Biochemist: The target is a nucleotidyltransferase domain-containing protein from an unclassified Halogeometricum.

Target sequence: MTGKSGKSPEEIAEITGGDIEEIRAAFESVRIIRAPENTDTEDIATHVRSIAARNDLTLDKVIVYGSVARQEATSESDVDLVVVSADFVDVGFHERAGGIYWEWDTDRYPVPDLIALTPEEFEQRRMREGDVVQIAAQQGLHF

Starting nanobody: EVQLVESGGGLVQAGGSLRLSCVASGITVELSYLAWYRQPPGNERDWVATIIRELTFYADSVKGRFTVSRDNAKNTLYLQMNSLEPEDTATYYCWDMQRDIWGQGTLVTVSS

Folding the sequences together gives this model.
């Protein structure tokens, strides 16, 4: 793998006299950085709703918040989501989002980080000072 | 099973310091959205501080005195409390916002 200059770690070490292990660590860091995934929030919301439909879930709200919503995402950013559905009533918290996580297209979109709420839970938490759901409701993009 | 266990509370004189710990199991603190809340005796639970990824937020009453942080190697959330006042007396809880799980709390008593 070549760095930004197009040179291998070994070539850079020879040219600069630098420590090969430090140069390799820098190249390893560059390897982790990938081309940006699709961070178009409307496409992400459509993706979520299509998965929900396949899982017989009707989503009352989809909120994209965090760095993706602020257009500050990096290649390592997750996409932060609140999803609201009456279909989550009497469904255990960890069971609500399973289909969305399982069917998520990780090749096209950033890894999702979901908070799945009933409408009543959403109303309670959006009114709670300090709650991330309040931040999402106030500052997120609603779909 | 997700668990959050607070510790580090105790009796401290006004002006003193304490560091609270919230040790997590079943989740990864680095990836979680976490908060500290407190419940003063006979009162409702009040927000103290929130940490979401790289971002931290504080209630006005604690800004400049309290600091929330993580130790990812120990899977632990901390609340460093400095310049404590009697009004800081409360049971302190950590909360996982994504899973809606609360700890049992740790009591802090600040004497005048």
């Amino acid at each position: 793998m070549t760095g930004k200059s197009g040179k291998s770690p070994e070539e850079i070490a020879e040219i600069t006299g630098g420590d090969i292990e430090e140069i390799r660590a820098a190249f390893e860091s560059v390897r982790i950085i990938r081309a940006p995934e699709n961070t178009d929030t409307e496409d992400i919301a459509t993706h979520v709703r299509s998965i929900a439909a396949r899982n017989d879930l009707t989503l009352d709200k989809v909120i994209v918040y965090g760095s993706v919503a602020r257009q500050e995402a990096t290649s390592e950013s997750d996409v932060d989501l609140v999803v609201v559905s009456a279909d989550f009533v009497d469904v255990g918290f960890h069971e609500r989002a399973g289909g969305i996580y399982w069917e998520w297209d990780t090749d096209r979109y950033p890894v999702p980080d979901l908070i799945a709420l009933t409408p009543e839970e959403f109303e309670q938490r959006r009114m709670r000072e300090g709650d991330v759901v309040q931040i999402a409701a106030q500052q997120g993009l609603h779909f | 099973e997700v668990q959050l266990v607070e510790s580090g509370g105790g009796l401290v004189q006004a002006g003193g310091s304490l560091r609270l710990s919230c040790v997590a199991s079943g989740i990864t603190v680095e990836l979680s959205y976490l908060a500290w809340y407190r419940q003063p005796p006979g009162n409702e639970r009040d927000w103290v501080a929130t940490i979401i990824r790289e971002l931290t937020f504080y209630a006005d009453s604690v800004k400049g005195r309290f600091t929330v942080s993580r130790d990812n190697a120990k899977n632990t959330l901390y609340l460093q409390m400095n310049s404590l006042e009697p009004e800081d007396t409360a049971t302190y809880y950590c909360w996982d916002m994504q899973r809606d799980i609360w700890g049992q709390g740790t009591l802090v008593t600040v004497s005048s």

Structural biologist: Every structure and outcome here is a computed prediction, with no laboratory measurement behind it.

Biochemist: The first step is W95D, in the binder's CDR3. What happens?

Structural biologist: It is predicted to bind worse than the starting design, our initial reference. W95 lies against the target's R125, R128 and D131; with aspartate, the binder has no reliable placement. An acid might suit the arginines, but losing the broad ring probably costs more.

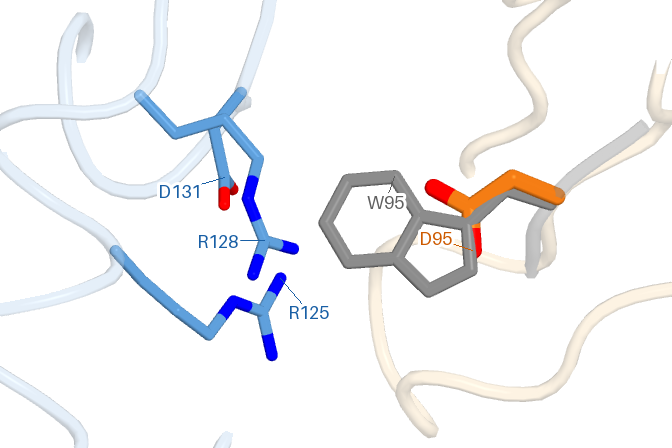
W95D overlaid on the earlier pose beside target R125, R128 and D131, with the old side chain gray, the new one orange and target residues blue. Only one of the repeated predictions is pictured each time, with dashes for its possible hydrogen bonds; the description keeps to bonds found in a majority of the models.

Biochemist: What about Y33R in CDR1 together with D100N in CDR3?

Structural biologist: Predicted binding is far weaker. In the reference, Y33 hydrogen-bonds to target D80 and rests on V132, while D100 grazes target R128. The variant's pose is uncertain, and neither change can be blamed alone.

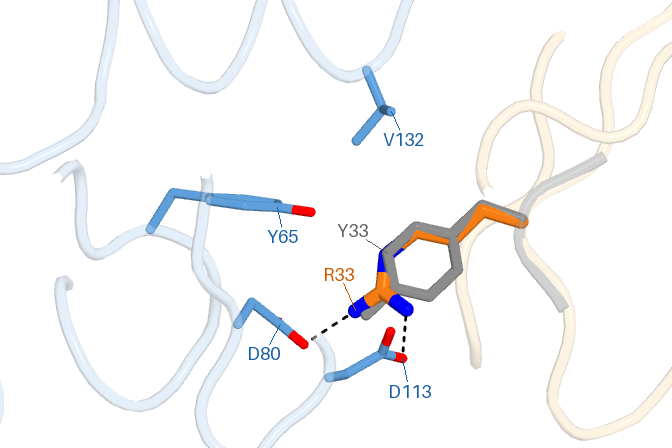
Y33R with target Y65, D80, D113 and V132.

Biochemist: And M97Y in CDR3?

Structural biologist: That makes a much poorer predicted binder. M97 fits against target D131 and V132, its backbone hydrogen-bonding to R125. No dependable pose emerges with tyrosine, perhaps because a rigid ring cannot fit where flexible methionine does.

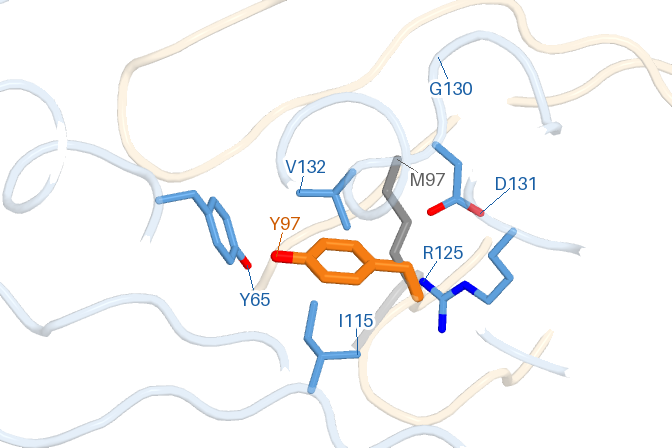
M97Y among target residues including R125, D131 and V132.

Biochemist: How does L31I in CDR1 fare with I52F in CDR2?

Structural biologist: The pair is predicted to bind far worse. L31 has no lasting target contact, whereas I52 meets target V132. Crowding by phenylalanine is plausible, but the changes come together and the new arrangement is unresolved.

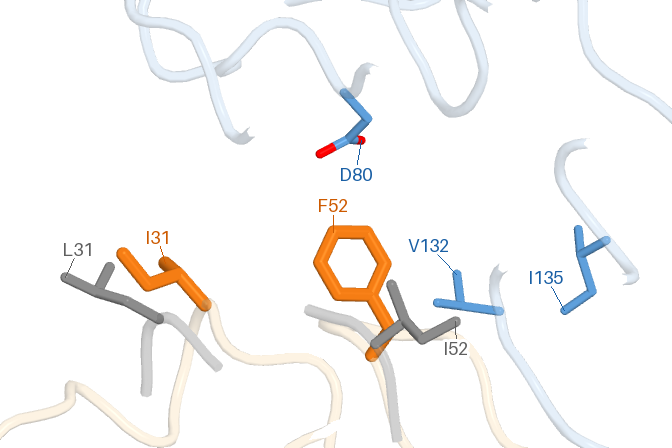
I52F and L31I with target D80, V132 and I135.

Biochemist: Next is Y33W with R53F, a CDR2 change.

Structural biologist: Predicted binding is much weaker. R53 forms salt bridges with the target's acidic cluster, D78, D80 and D113, which phenylalanine cannot do. Tryptophan also lacks the hydroxyl of Y33. Either loss could explain why no clear pose remains.

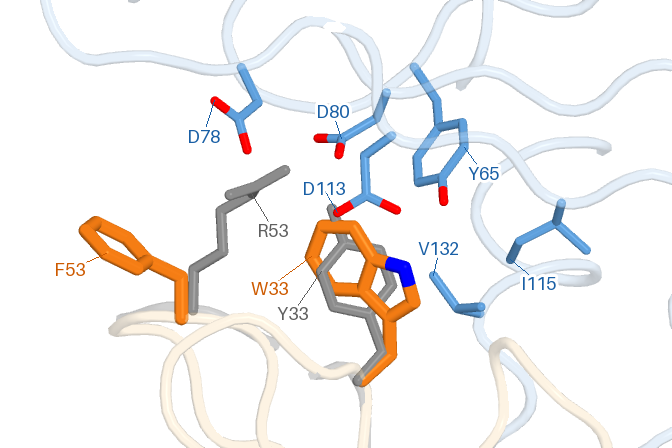
R53F and Y33W overlaid on the earlier pose, near target Y65, D78, D80 and D113.

Biochemist: And Y33D with R53Y?

Structural biologist: This is a far poorer predicted binder. The pair removes a positive charge from that acidic cluster and adds a negative one near target D80. Repulsion seems likely, though there is no trustworthy pose to show it.

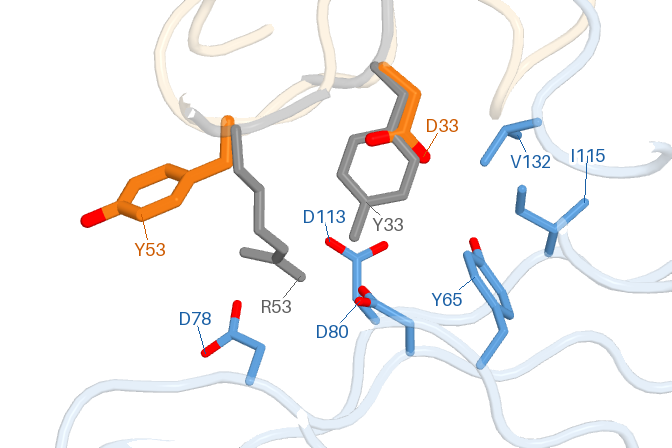
R53Y and Y33D overlaid on the earlier pose, near target D78, D80, D113 and V132.

Biochemist: What does R99L do in CDR3?

Structural biologist: It is predicted to bind worse. R99 only brushes target F93, yet the leucine variant cannot be placed reliably. So faint a contact doesn't explain the result.

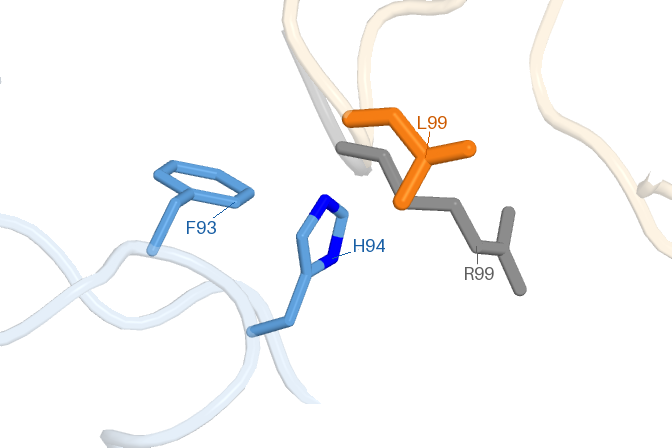
R99L beside target F93 and H94.

Biochemist: What about I27Q in CDR1?

Structural biologist: Predicted binding is stronger, and this becomes the reference. Neither residue touches the target consistently, and binder Q98 even loses its hydrogen bond to target D113. The contacts leave the gain unexplained.

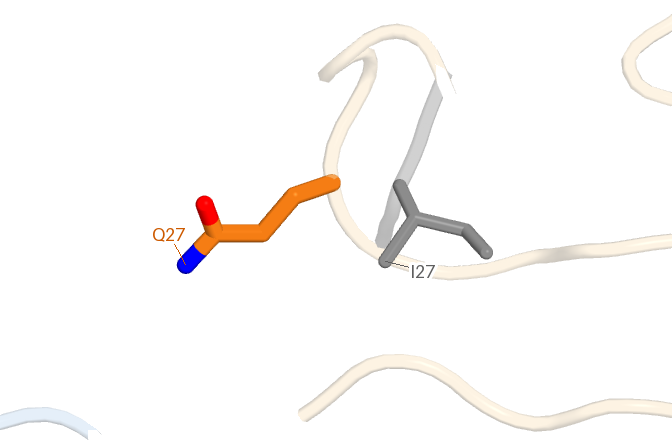
I27Q, with the old binder overlaid on the new pose and no target residue near enough to draw.

Biochemist: With Q27 carried forward, how does D100S do?

Structural biologist: It is predicted to bind much worse. D100 only skims target R125 in this reference, but serine leaves the pose undetermined. The aspartate may matter through its charge or by shaping CDR3.

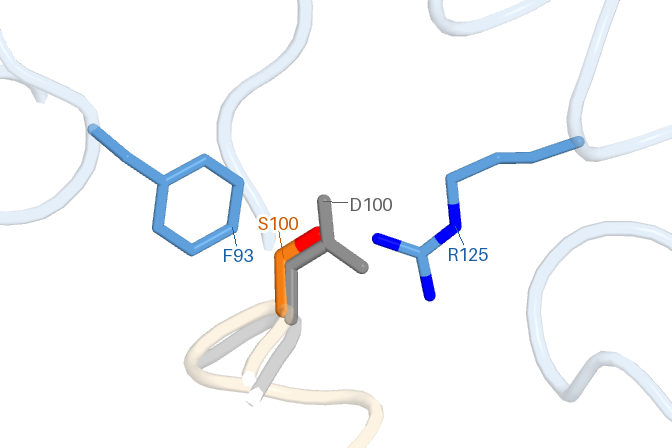
D100S near target F93 and R125.

Biochemist: And Y33L combined with D100Q?

Structural biologist: Predicted binding is far weaker. Y33 here lies against target Y65, I115 and V132 and hydrogen-bonds to D80, a bond leucine's side chain cannot make. The variant has no convincing pose, but losing binder D100 could account for that by itself.

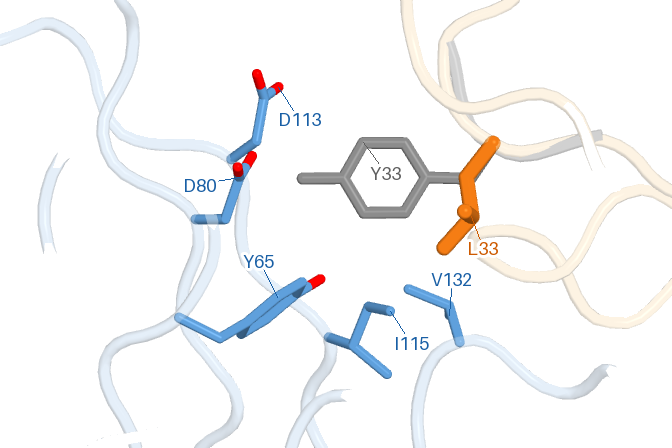
Y33L overlaid on the earlier pose, near target Y65, D80, I115 and V132.

Biochemist: What comes of F57Y in CDR2?

Structural biologist: A better predicted binder, and the new reference. Both rings rest on target I135. The added hydroxyl makes the ring's edge more polar, but no new contact accounts for the gain.

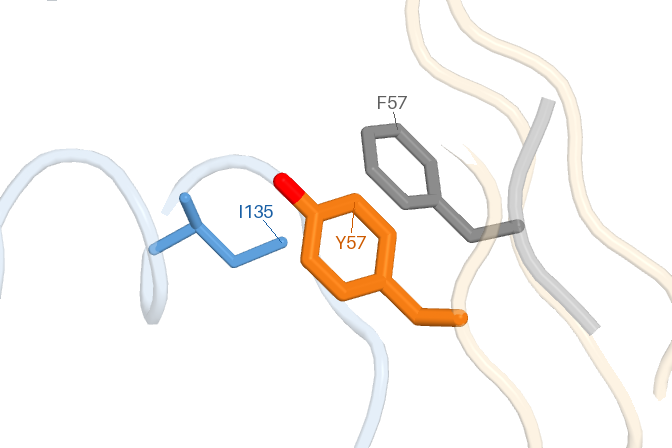
F57Y beside target I135.

Biochemist: On that background, what about Y33H with L55I in CDR2?

Structural biologist: The pair is predicted to bind better, so both join the reference. Y33 lies against target Y65, D113 and V132 and hydrogen-bonds to D80. H33 gives up the D113 and V132 packing, keeps the rest, and adds a hydrogen bond to Y65. Binder residue 55 just grazes target R70 either way.

Elsewhere, binder Y37 gains a hydrogen bond to the backbone of target D131, and binder I52 reaches target I135. Histidine's compact ring, able to donate and accept hydrogen bonds, may allow closer seating, though its effect isn't separated from that of L55I.

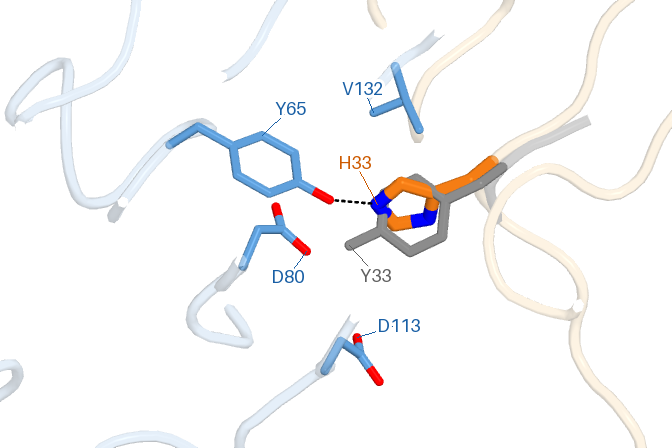
Y33H with target Y65, D80, D113 and V132.

Biochemist: How does D100M fare?

Structural biologist: It is a much poorer predicted binder. D100 now sits against target F93, which might seem a good partner for methionine, yet the pose becomes unreliable. Together with D100S, this suggests a role for aspartate that its contacts don't reveal.

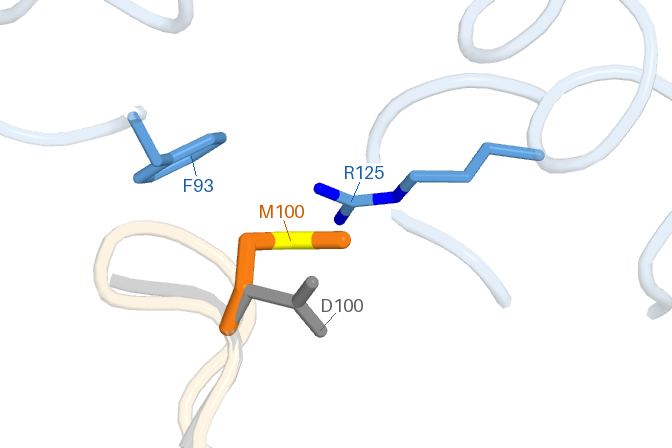
D100M overlaid on the earlier pose, beside target F93 and R125.

Biochemist: And M97N with R99K?

Structural biologist: They are predicted to bind far worse. N97 keeps methionine's contacts and adds a hydrogen bond to the backbone of target V132. K99 settles on target H94, where R99 only brushes F93 and H94, and binder D100 gains a salt bridge with target R128.

However, binder H33 loses its packing with target Y65 and its bond to D80, and binder W95 comes off target R125. The new contacts may come at the expense of more valuable ones, with either change responsible.

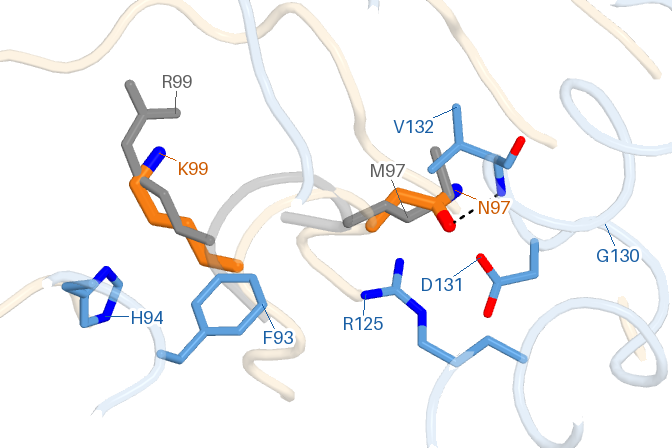
M97N and R99K among target residues including H94, R125, D131 and V132.

Biochemist: What happens with W95M?

Structural biologist: Predicted binding is weaker. Tryptophan spans target R125, R128 and D131, whereas methionine hardly reaches R128, and binder Y37 loses its bond to the D131 backbone. As with W95D, the large flat ring seems to be what is missing.

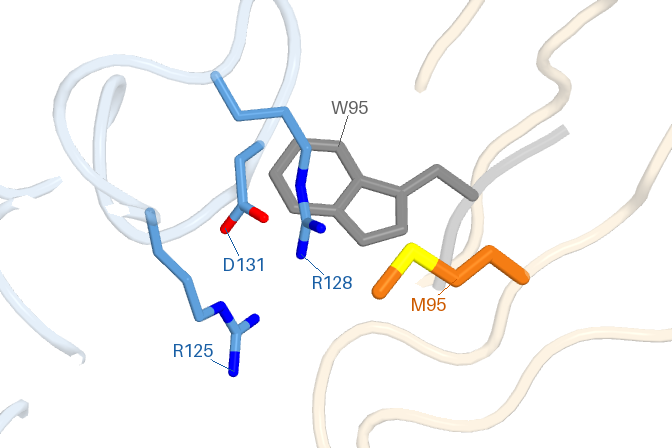
W95M with target R125, R128 and D131.

Biochemist: And R99L on the current reference?

Structural biologist: Predicted binding is about unchanged, so the reference keeps R99. Both side chains only skim target F93 and H94. The same change weakens predicted binding in the starting design, so its effect appears to depend on the background.

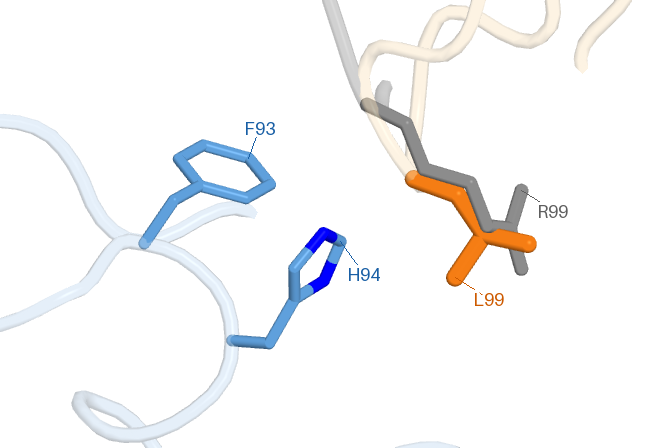
R99L with target F93 and H94.

Biochemist: Which design is best overall?

Structural biologist: The one carrying I27Q, Y33H, L55I and F57Y. It is predicted to bind far better than the start, with a confidently modelled interface.

Its sequence: EVQLVESGGGLVQAGGSLRLSCVASGQTVELSHLAWYRQPPGNERDWVATIIREITYYADSVKGRFTVSRDNAKNTLYLQMNSLEPEDTATYYCWDMQRDIWGQGTLVTVSS

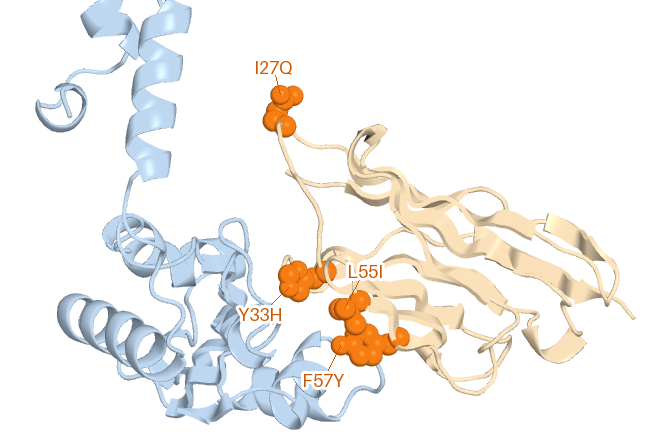
The whole final complex, with the target pale blue, the binder pale orange and side chains that differ from the start as orange spheres.

Biochemist: So what does this target want from a binder?

Structural biologist: The predictions favor a positive charge, binder R53, at target D78, D80 and D113, and a hydrogen-bonding ring, H33, at target Y65 and D80, although neither position is changed alone. They also favor broad W95 and flexible M97 along the target stretch from R125 to V132, with I52 against target V132 and I135, and Y57 on I135. Framework Y37 and W47, with T50 in CDR2, hold the target's loop around E129 and G130, and binder Q98 meets target I115; no step varies these.

The predictions favor keeping binder D100 and Q27 too, despite their slight or absent contacts. They argue against shrinking binder residue 95, putting tyrosine at 97, or accepting new polar contacts that come with H33 and W95 losing theirs.